The binder covers a long, mostly helical surface of the flagellar protein FlgN from Alkalimarinus, where nonpolar patches alternate with charged and polar side chains.

Target sequence: MPLSVDRLKTLLQDDIKDLTKLSEILNKERTALKERSNTAIQTLASEKSTCIKSIEYRAKEKAKMFVDAGYQIKKGEFEKAIAEIQDPSLQALWRKVNIGLRFCQDQNTINGKVVSHSLKRVNKLMDIVRGQHNKPNLYGSSGKENSFGGLNSIAKA

The starting design is an 88-residue minibinder: MDLEDLLDFIEDEKILLIFESLLFFILGAAMFAQGDLDEDEFRRYRRLFRRYRRQARRDGFFDDDDDFEDEFEDFFDYLERNSRRRRR

Modelled complex:
């Protein structure tokens, strides 16, 4: 089944819109995290979840289009396929998606660090409030970095 | 950049959402301890936390050492008991 260039352009245009929206959400999220605005954190997390679901759905559709066209889903194949089509407007759309994604990745790294530091601080405060600072067996085990392993991976990226 | 990079970013964002949800619940507990939330609002936060806890376990988070998750629940229980004693 041949690759539909017009459909691919539409999907990339929608990706650009959602990545732009996501970048705005991530900026507001960082402020909400720093200010500890509980309502804003919840609202922005919900908006973010909806936004990434749309991006994910289109990514899966693009992957299906490529498999149906005889490509493999592996590193470099999508970029190679876009280059082989030799459509400058398609290449420009893909470049804009890459720029938007990289910006969102950079913001996500910053936000991940803010969340990680906030959670570690709150864990210590919970121990103090309960008086568990005076109970050695609970004090040491609750603060291990392994509890934040997935978040550390995001922050290091 | 490739489709794999986009899908990897989506997975990272889902992980961040889990930890942001934990922070949201902890901030709610702090507000309750300071008297900024009533007991009904705190019960709502606790119900949401239990739902997220079940989902996080289903998704493979907080595996062998999920003491962190259980300590949040123990802390919420402590706060609720402490609030009842203050009210008598």
């Amino acid at each position: 089944m041949p690759l539909s260039v017009d459909r691919l352009k539409t999907l990339l245009q929608d990706d650009i819109k959602d990545l732009t929206k996501l970048s705005e959400i991530l900026n507001k999220e960082r402020t909400a995290l720093k200010e500890r605005s509980n309502t804003a954190i919840q609202t922005l997390a919900s908006e973010k979840s909806t936004c990434i679901k749309s991006i994910e759905y289109r990514a899966k559709e693009k992957a299906k289009m490529f498999v149906d066209a005889g490509y493999q889903i592996k590193k470099g194949e999508f970029e190679k396929a876009i280059a082989e089509i030799q459509d400058p407007s398609l290449q420009a759309l893909w470049r804009k998606v890459n720029i938007g994604l990289r910006f969102c990745q950079d913001q996500n790294t910053i936000n991940g660090k803010v969340v990680s530091h906030s959670l570690k601080r709150v864990n210590k405060l919970m121990d103090i409030v309960r008086g568990q600072h005076n109970k050695p067996n609970l004090y040491g085990s609750s603060g291990k970095e392994n509890s934040f392993g997935g978040l550390n991976s995001i922050a290091k990226a | 950049m490739d489709l794999e990079d986009l899908l990897d970013f989506i997975e990272d964002e889902k992980i961040l959402l889990i930890f942001e949800s934990l922070l949201f619940f902890i901030l709610g507990a702090a507000m309750f301890a300071q008297g900024d939330l009533d007991e009904d609002e705190f019960r709502r936060y606790r119900r949401l936390f239990r739902r997220y806890r079940r989902q996080a376990r289903r998704d493979g988070f907080f595996d062998d050492d999920d003491d962190f998750e259980d300590e949040f629940e123990d802390f919420f229980d402590y706060l609720e008991r402490n609030s009842r004693r203050r009210r008598r």

Its first helix makes most of the contacts, running from target F78 and L101, past K48, to N38 and M126. Its second helix also meets target N38, and its third lies against M126, V129, R130 and F148. Every structure and change in binding described here is computed, and none has been measured. Each step mutates the incumbent, the best design so far, and is compared with it. Mutations always refer to the binder.

Step 1. What follows from E13→D and E20→R in the first helix?

Prediction: The effect is strongly negative. Binder E13 and E20 both form salt bridges with target K48, despite the like charge of target E29 nearby, and E13 also hydrogen-bonds to target N108. The mutant cannot be placed reliably on FlgN. Aspartate may fall short of these partners and arginine may repel the lysine, but their effects cannot be separated.

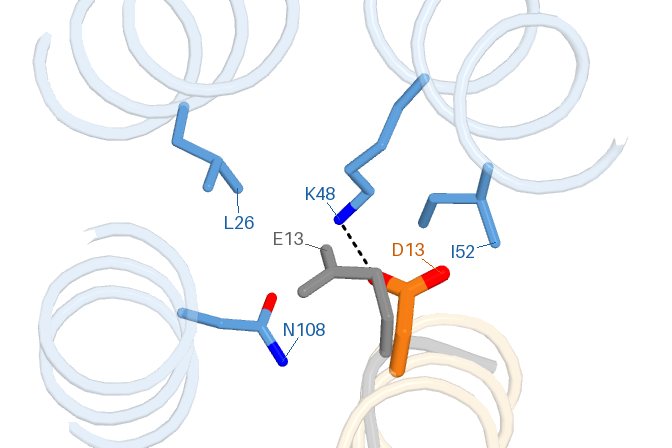
E13→D among target L26, K48, I52 and N108, with the old side chain gray, the new one orange and target residues blue. In every panel, a dashed line is a polar contact in that particular model; the text counts only contacts that most of the models share.

Step 2. How does the design fare with D2→H, L23→N and L27→I?

Prediction: It scores below the incumbent. Binder D2, in the opening loop, hydrogen-bonds to the backbone of target G76 and F78. L23 rests on target S118 and L119, and L27 on target R36. The new binding arrangement is uncertain. Losing a carboxylate that suits backbone amides could hurt, as could setting polar asparagine against leucine.

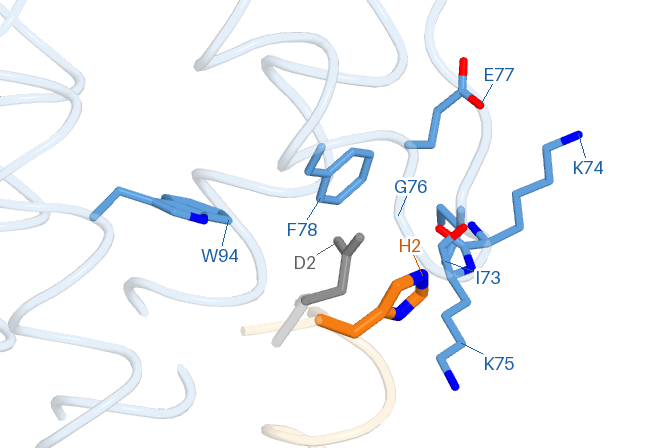
D2→H beside target K75, G76, E77 and F78.

Step 3. What does F24→V do on its own?

Prediction: It gives a better predicted binder, which becomes the incumbent. The first-helix phenylalanine lies against polar N38 and Q42 of the target, whereas valine meets nonpolar I41. Binder L22 gains contact with target L119, and L27 with target N38, although Y45 loses its hydrogen bond to that asparagine. The smaller side chain probably lets the helix settle more comfortably.

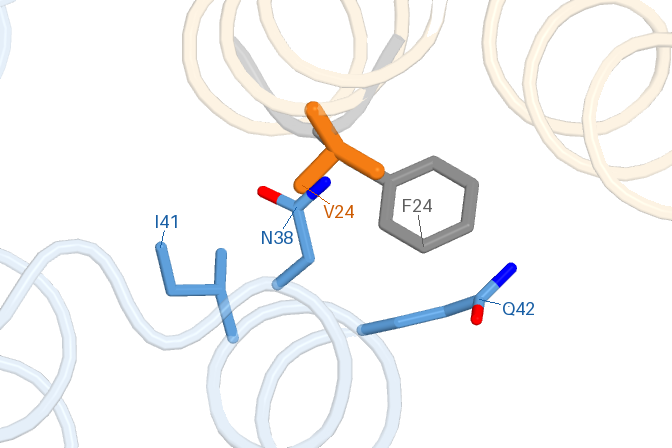
F24→V with target N38, I41 and Q42.

Step 4. With V24 in place, what comes of F9→Y, E13→D, F19→V and F72→I?

Prediction: The effect is negative. Binder F9 sits among target L22, L101 and C104, E13 pairs with target K48, and both F19 and third-helix F72 touch target L119. The binder shifts, and none of the replacements holds a lasting contact. Tyrosine's hydroxyl may fit poorly in a largely nonpolar pocket, though any of these mutations could contribute.

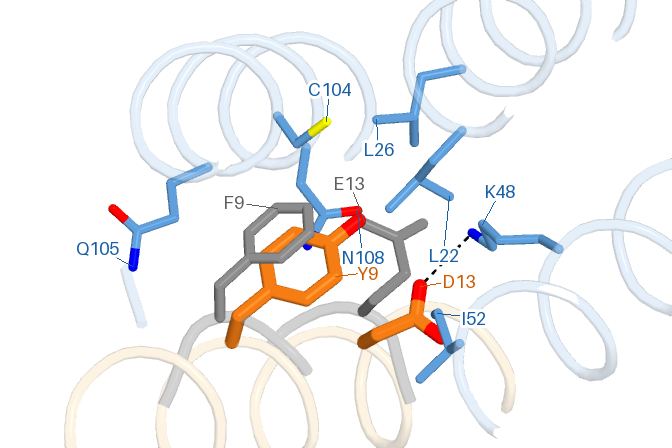
E13→D and F9→Y near target L22, K48, C104 and N108.

Step 5. Where do M1→Q, F19→N, L27→W and E69→R leave the design?

Prediction: It scores far below the incumbent. Beforehand, binder M1 touches target N98 and L101, while F19, L27 and E69 meet target L119, N38 and F148, respectively. No dependable model of the mutant complex emerges. Polar amides at positions 1 and 19 plausibly make poor partners for the target's leucines, and tryptophan may crowd position 27.

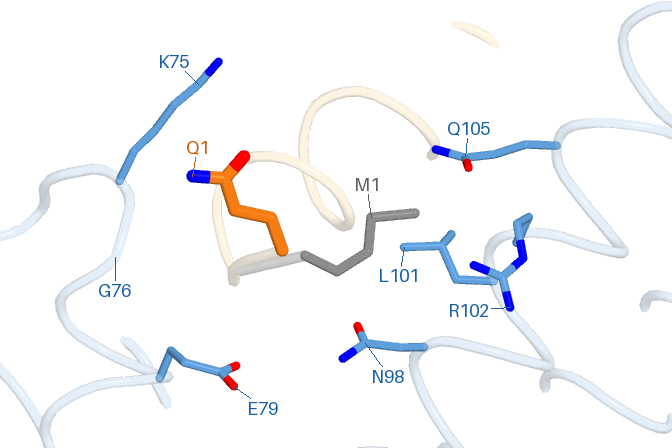
M1→Q near target E79, N98 and L101.

Step 6. What is the effect of L6→F, R53→S, D67→G and F72→L?

Prediction: The mutant is a poorer predicted binder. As the binder moves, position 6 keeps target I55 but trades L101 for V97, and position 72 leaves target L119, K120 and F148 for M126. Binder R53 only grazes the target's tail, and S53, D67 and G67 have no stable partner. Glycine could loosen the third helix, but no single cause stands out.

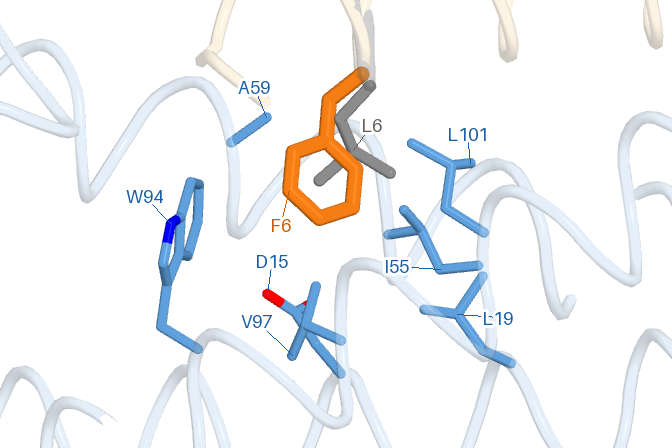
L6→F among target I55, A59, V97 and L101.

Step 7. How does F49→I, in the second helix, compare?

Prediction: Its effect is large and negative. Binder F49 rests on target A155, and with isoleucine the binder's placement becomes unreliable. So modest a contact hardly explains the loss. The ring may also support the binder's own fold in a way that a smaller, β-branched side chain cannot.

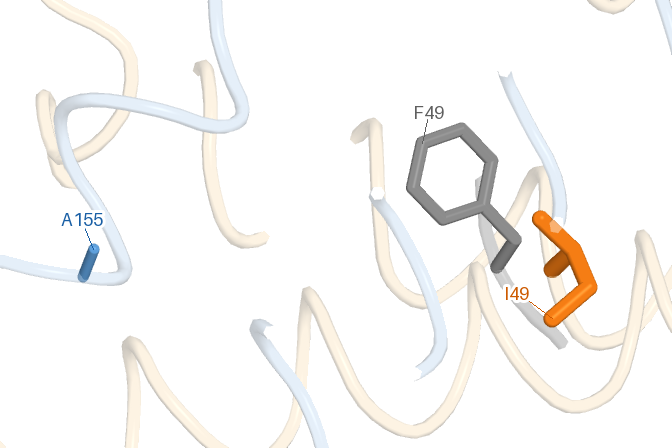
F49→I beside target A155.

Step 8. What happens with Y52→L and D66→S?

Prediction: This is a much poorer predicted binder. Second-helix Y52 lies against target S49, while leucine keeps no regular contact and the binder changes position. Third-helix residue 66 has no steady partner in either form. That makes the lost tyrosine the likelier cause, although it is not tested alone.

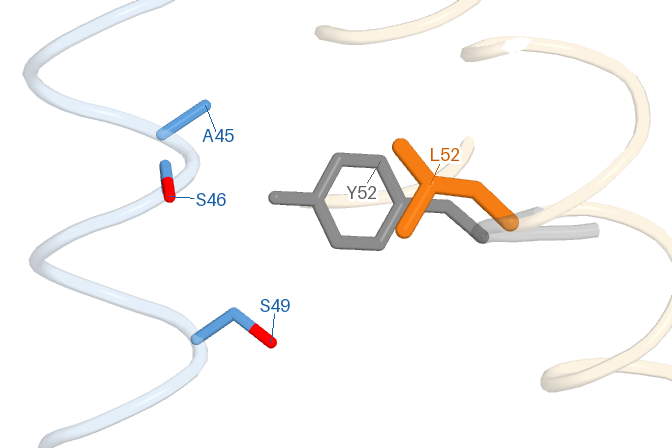
Y52→L with target A45, S46 and S49.

Step 9. What do E4→D, D67→R, E69→R and L79→I do together?

Prediction: The effect is roughly neutral, and the incumbent stays. Binder residue 4 still only brushes target K74 and K75, and residue 67 remains unengaged. R69 gives up the glutamate's contact with target F148, while I79 finds target G112 and K113. These third-helix positions appear to tolerate charge reversal, unless gains and losses simply cancel.

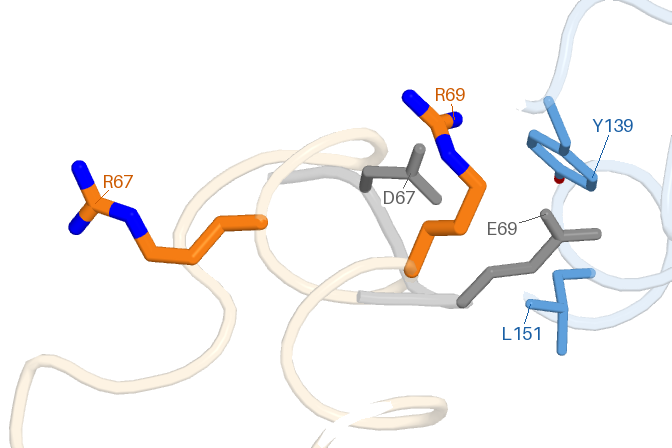
E69→R and D67→R near target Y139 and L151, with the old binder laid onto the new pose.

Step 10. How does the binder respond to F9→I, L17→N, F19→W and F76→Y?

Prediction: It scores far below the incumbent. Binder F9 fills the pocket by target L22 and C104, L17 lies along target A45, K48 and S49, F19 meets target L119, and F76 touches target S116. The mutant has no trustworthy bound structure. Reshaping the aromatic residues while making position 17 polar probably spoils the fit of the first helix.

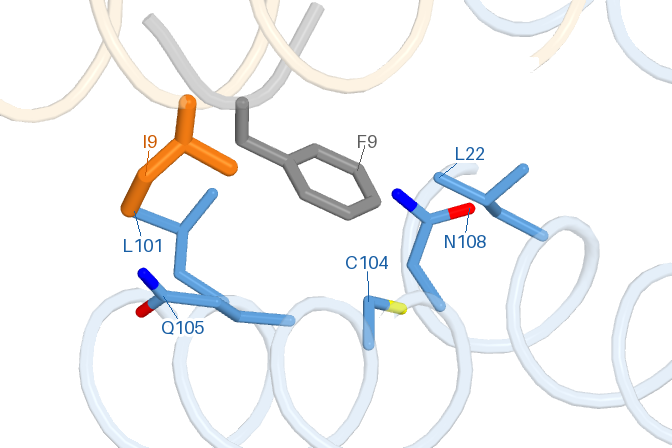
F9→I among target L22, L101, C104, Q105 and N108.

Step 11. What results from E4→I and L27→Q?

Prediction: The effect is positive, and both mutations are carried forward. Where E4 only skims the target's loop, I4 packs against its K75, and neighboring binder D5 gains a salt bridge to that lysine. Farther along the helix, Q27 hydrogen-bonds to target N38, which leucine merely touches, and binder V24 adds a backbone hydrogen bond there. An amide is a natural partner for asparagine, but either end of the helix could supply the gain.

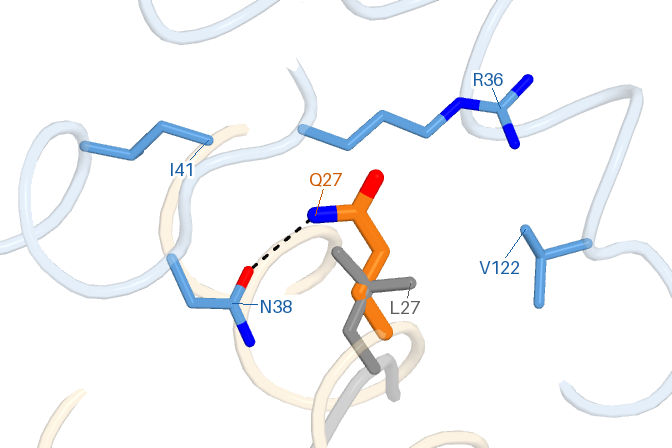
L27→Q with target R36, N38, I41 and V122.

Step 12. How do L3→A, V24→I, Q27→M and E80→Y change matters?

Prediction: They make a much poorer predicted binder. Binder L3 spans target A59, K62, A63 and F78, of which alanine retains only F78. M27 touches target R36 and N38 without glutamine's hydrogen bond. I24 keeps valine's contacts and adds target Q42, while position 80 loses target K113 and only grazes S116 and H117. Thinner packing at position 3 and the missing hydrogen bond are reasonable suspects.

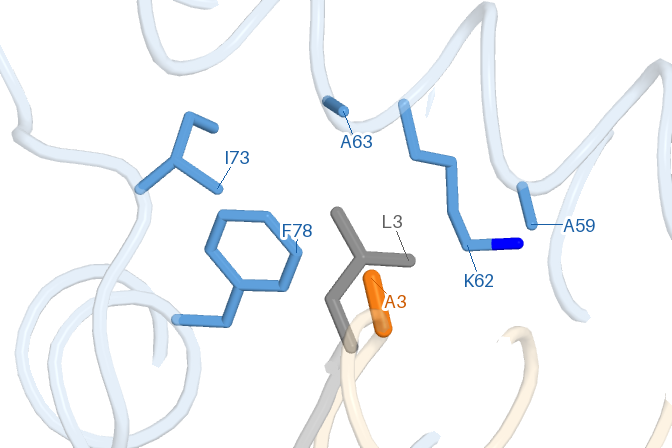
L3→A beside target A59, K62, A63 and F78.

Step 13. Where does a design with L7→F, L48→Q, E71→R and F72→I stand?

Prediction: It scores above the incumbent and replaces it. In a shifted pose, F7 covers target A59, K60 and A63, a stretch that leucine scarcely reaches. Second-helix Q48 turns a packing contact with target Q42 into a hydrogen bond. In the third helix, R71 forms a salt bridge with target D127, where glutamate has no partner. I72 loses phenylalanine's contacts with target S116, L119 and I154, so it may simply be carried along by the better-matched side chains.

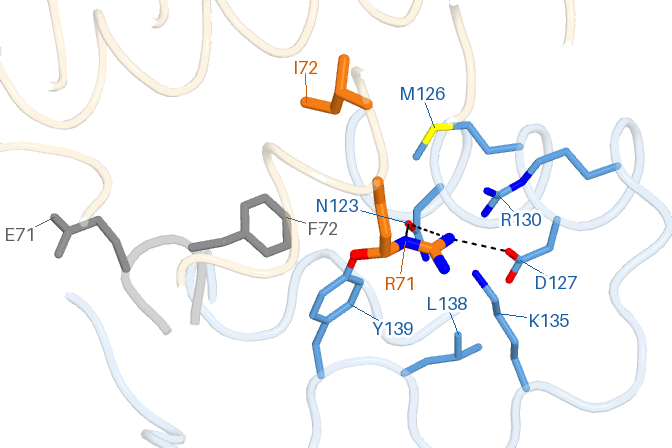
E71→R and F72→I near target N123, M126, D127 and R130, with the old binder laid onto the new pose.

Step 14. What follows from I15→K, A30→Y and N82→E?

Prediction: The result is a better predicted binder and the new incumbent. Binder K15 reaches target G150, whereas isoleucine has no persistent contact. Late in the first helix, Y30 lies on target L125 and V129, a nonpolar patch that alanine hardly touches. Residue 82 stays unengaged, and binder Y78 loses its hydrogen bond to the backbone of target V129. Burying more surface under the new ring may help, though the credit belongs to the set.

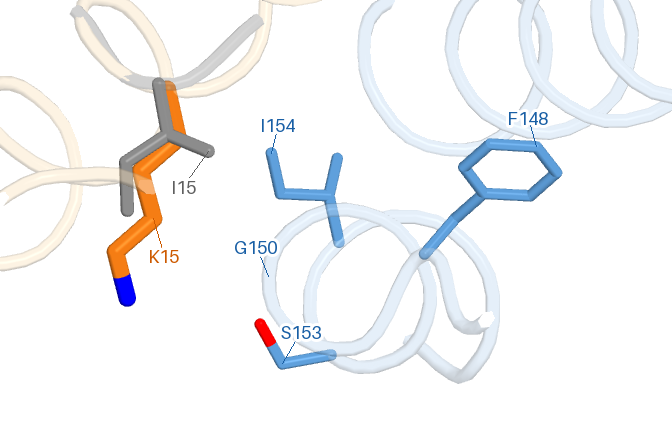
I15→K with target F148, G150, S153 and I154.

Step 15. What is the combined effect of L3→R, L6→F, L16→M and F75→D?

Prediction: The design scores about level with the incumbent, which is kept. R3 exchanges packing on target K62, A63 and F78 for a salt bridge with E77, while F6 takes over target K62 and F78. Position 16 moves from target V115 to N111, G112 and I154. D75 loses target V129 but keeps M126 and pairs with R130. The new contacts seem to offset the lost ones.

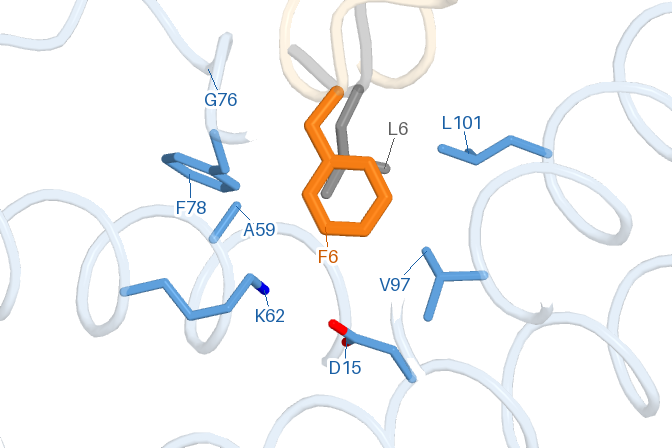
L6→F among target A59, K62, F78, V97 and L101.

Step 16. How does the design fare with D2→I, F7→V, Y45→N and F75→Y?

Prediction: The effect is strongly negative. Binder D2 hydrogen-bonds to the backbone of target G76, E77 and F78, which an isoleucine side chain cannot do, and I2 lies instead on target W94, V97 and N98. V7 loses the patch around target A59, N45 loses the hydrogen bond to target N38, and Y75 retains only target M126. Several anchors loosen together, which probably explains the size of the drop.

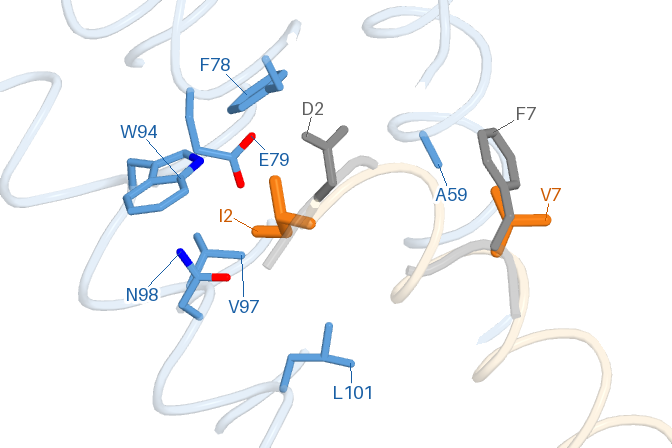
D2→I and F7→V near target A59, F78, W94, V97 and N98.

Step 17. What comes of D12→Q, L23→A, Q48→R and L79→M?

Prediction: The mutant scores far below the incumbent. Binder L23 sits against target S118, L119 and V122, whereas alanine just brushes L119. R48 loses glutamine's hydrogen bond to target Q42. Position 12 keeps target I154, and position 79 has little contact either way. Binder I26 and Y30 also lose target M126 and V129, respectively, suggesting that this end of the first helix is less well seated.

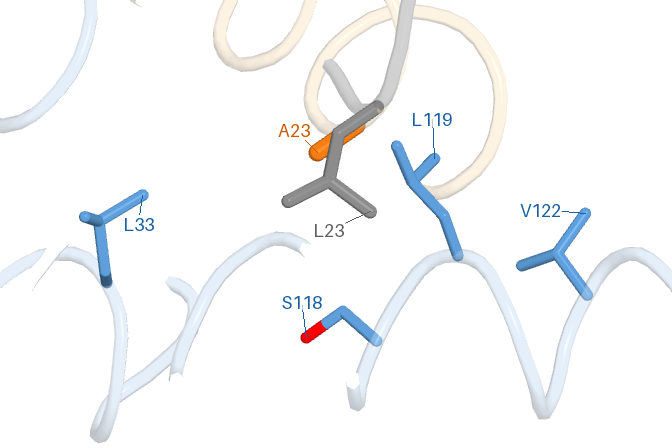
L23→A with target L33, S118, L119 and V122.

The best design overall comes from step 14 and is a far better predicted binder than the start, with a confidently modelled interface. It carries E4→I, L7→F, I15→K, F24→V, L27→Q, A30→Y, L48→Q, E71→R, F72→I and N82→E.

Final sequence: MDLIDLFDFIEDEKKLLIFESLLVFIQGAYMFAQGDLDEDEFRRYRRQFRRYRRQARRDGFFDDDDDFEDRIEDFFDYLERESRRRRR

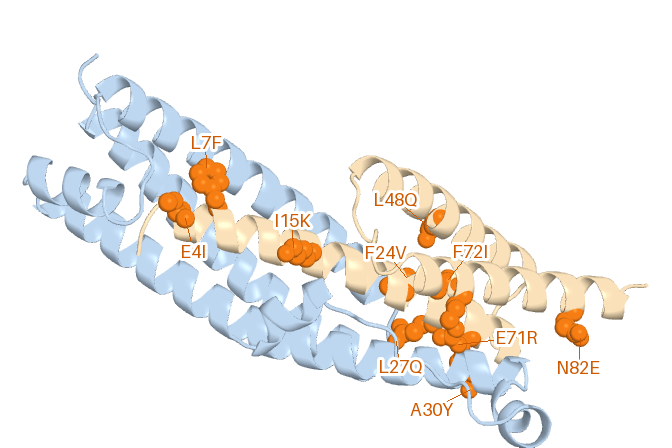
The final complex, with the target pale blue, the binder pale orange and side chains that differ from the start as orange spheres.

Against FlgN, the predictions favor a long helix with substantial nonpolar side chains: L3 and F7 by target A63, F9 by target L22 and C104, F19 and L23 on target L119, and Y30 on target L125 and V129. Position 24, beside target I41, does better with compact valine than with phenylalanine, the only gain traced to a single mutation.

They also favor matched polar partners: binder D2 at the backbone of target G76 to F78, E13 and E20 at target K48, Q27 and Y45 at target N38, Q48 at target Q42, and R71 at target D127. They argue most directly against replacing binder F49 with isoleucine. With less certainty, because the mutations come in groups, they also argue against losing binder Y52, trimming L3 or L23 to alanine, putting asparagine at positions 17, 19 or 23, and disturbing D2, E13 or E20.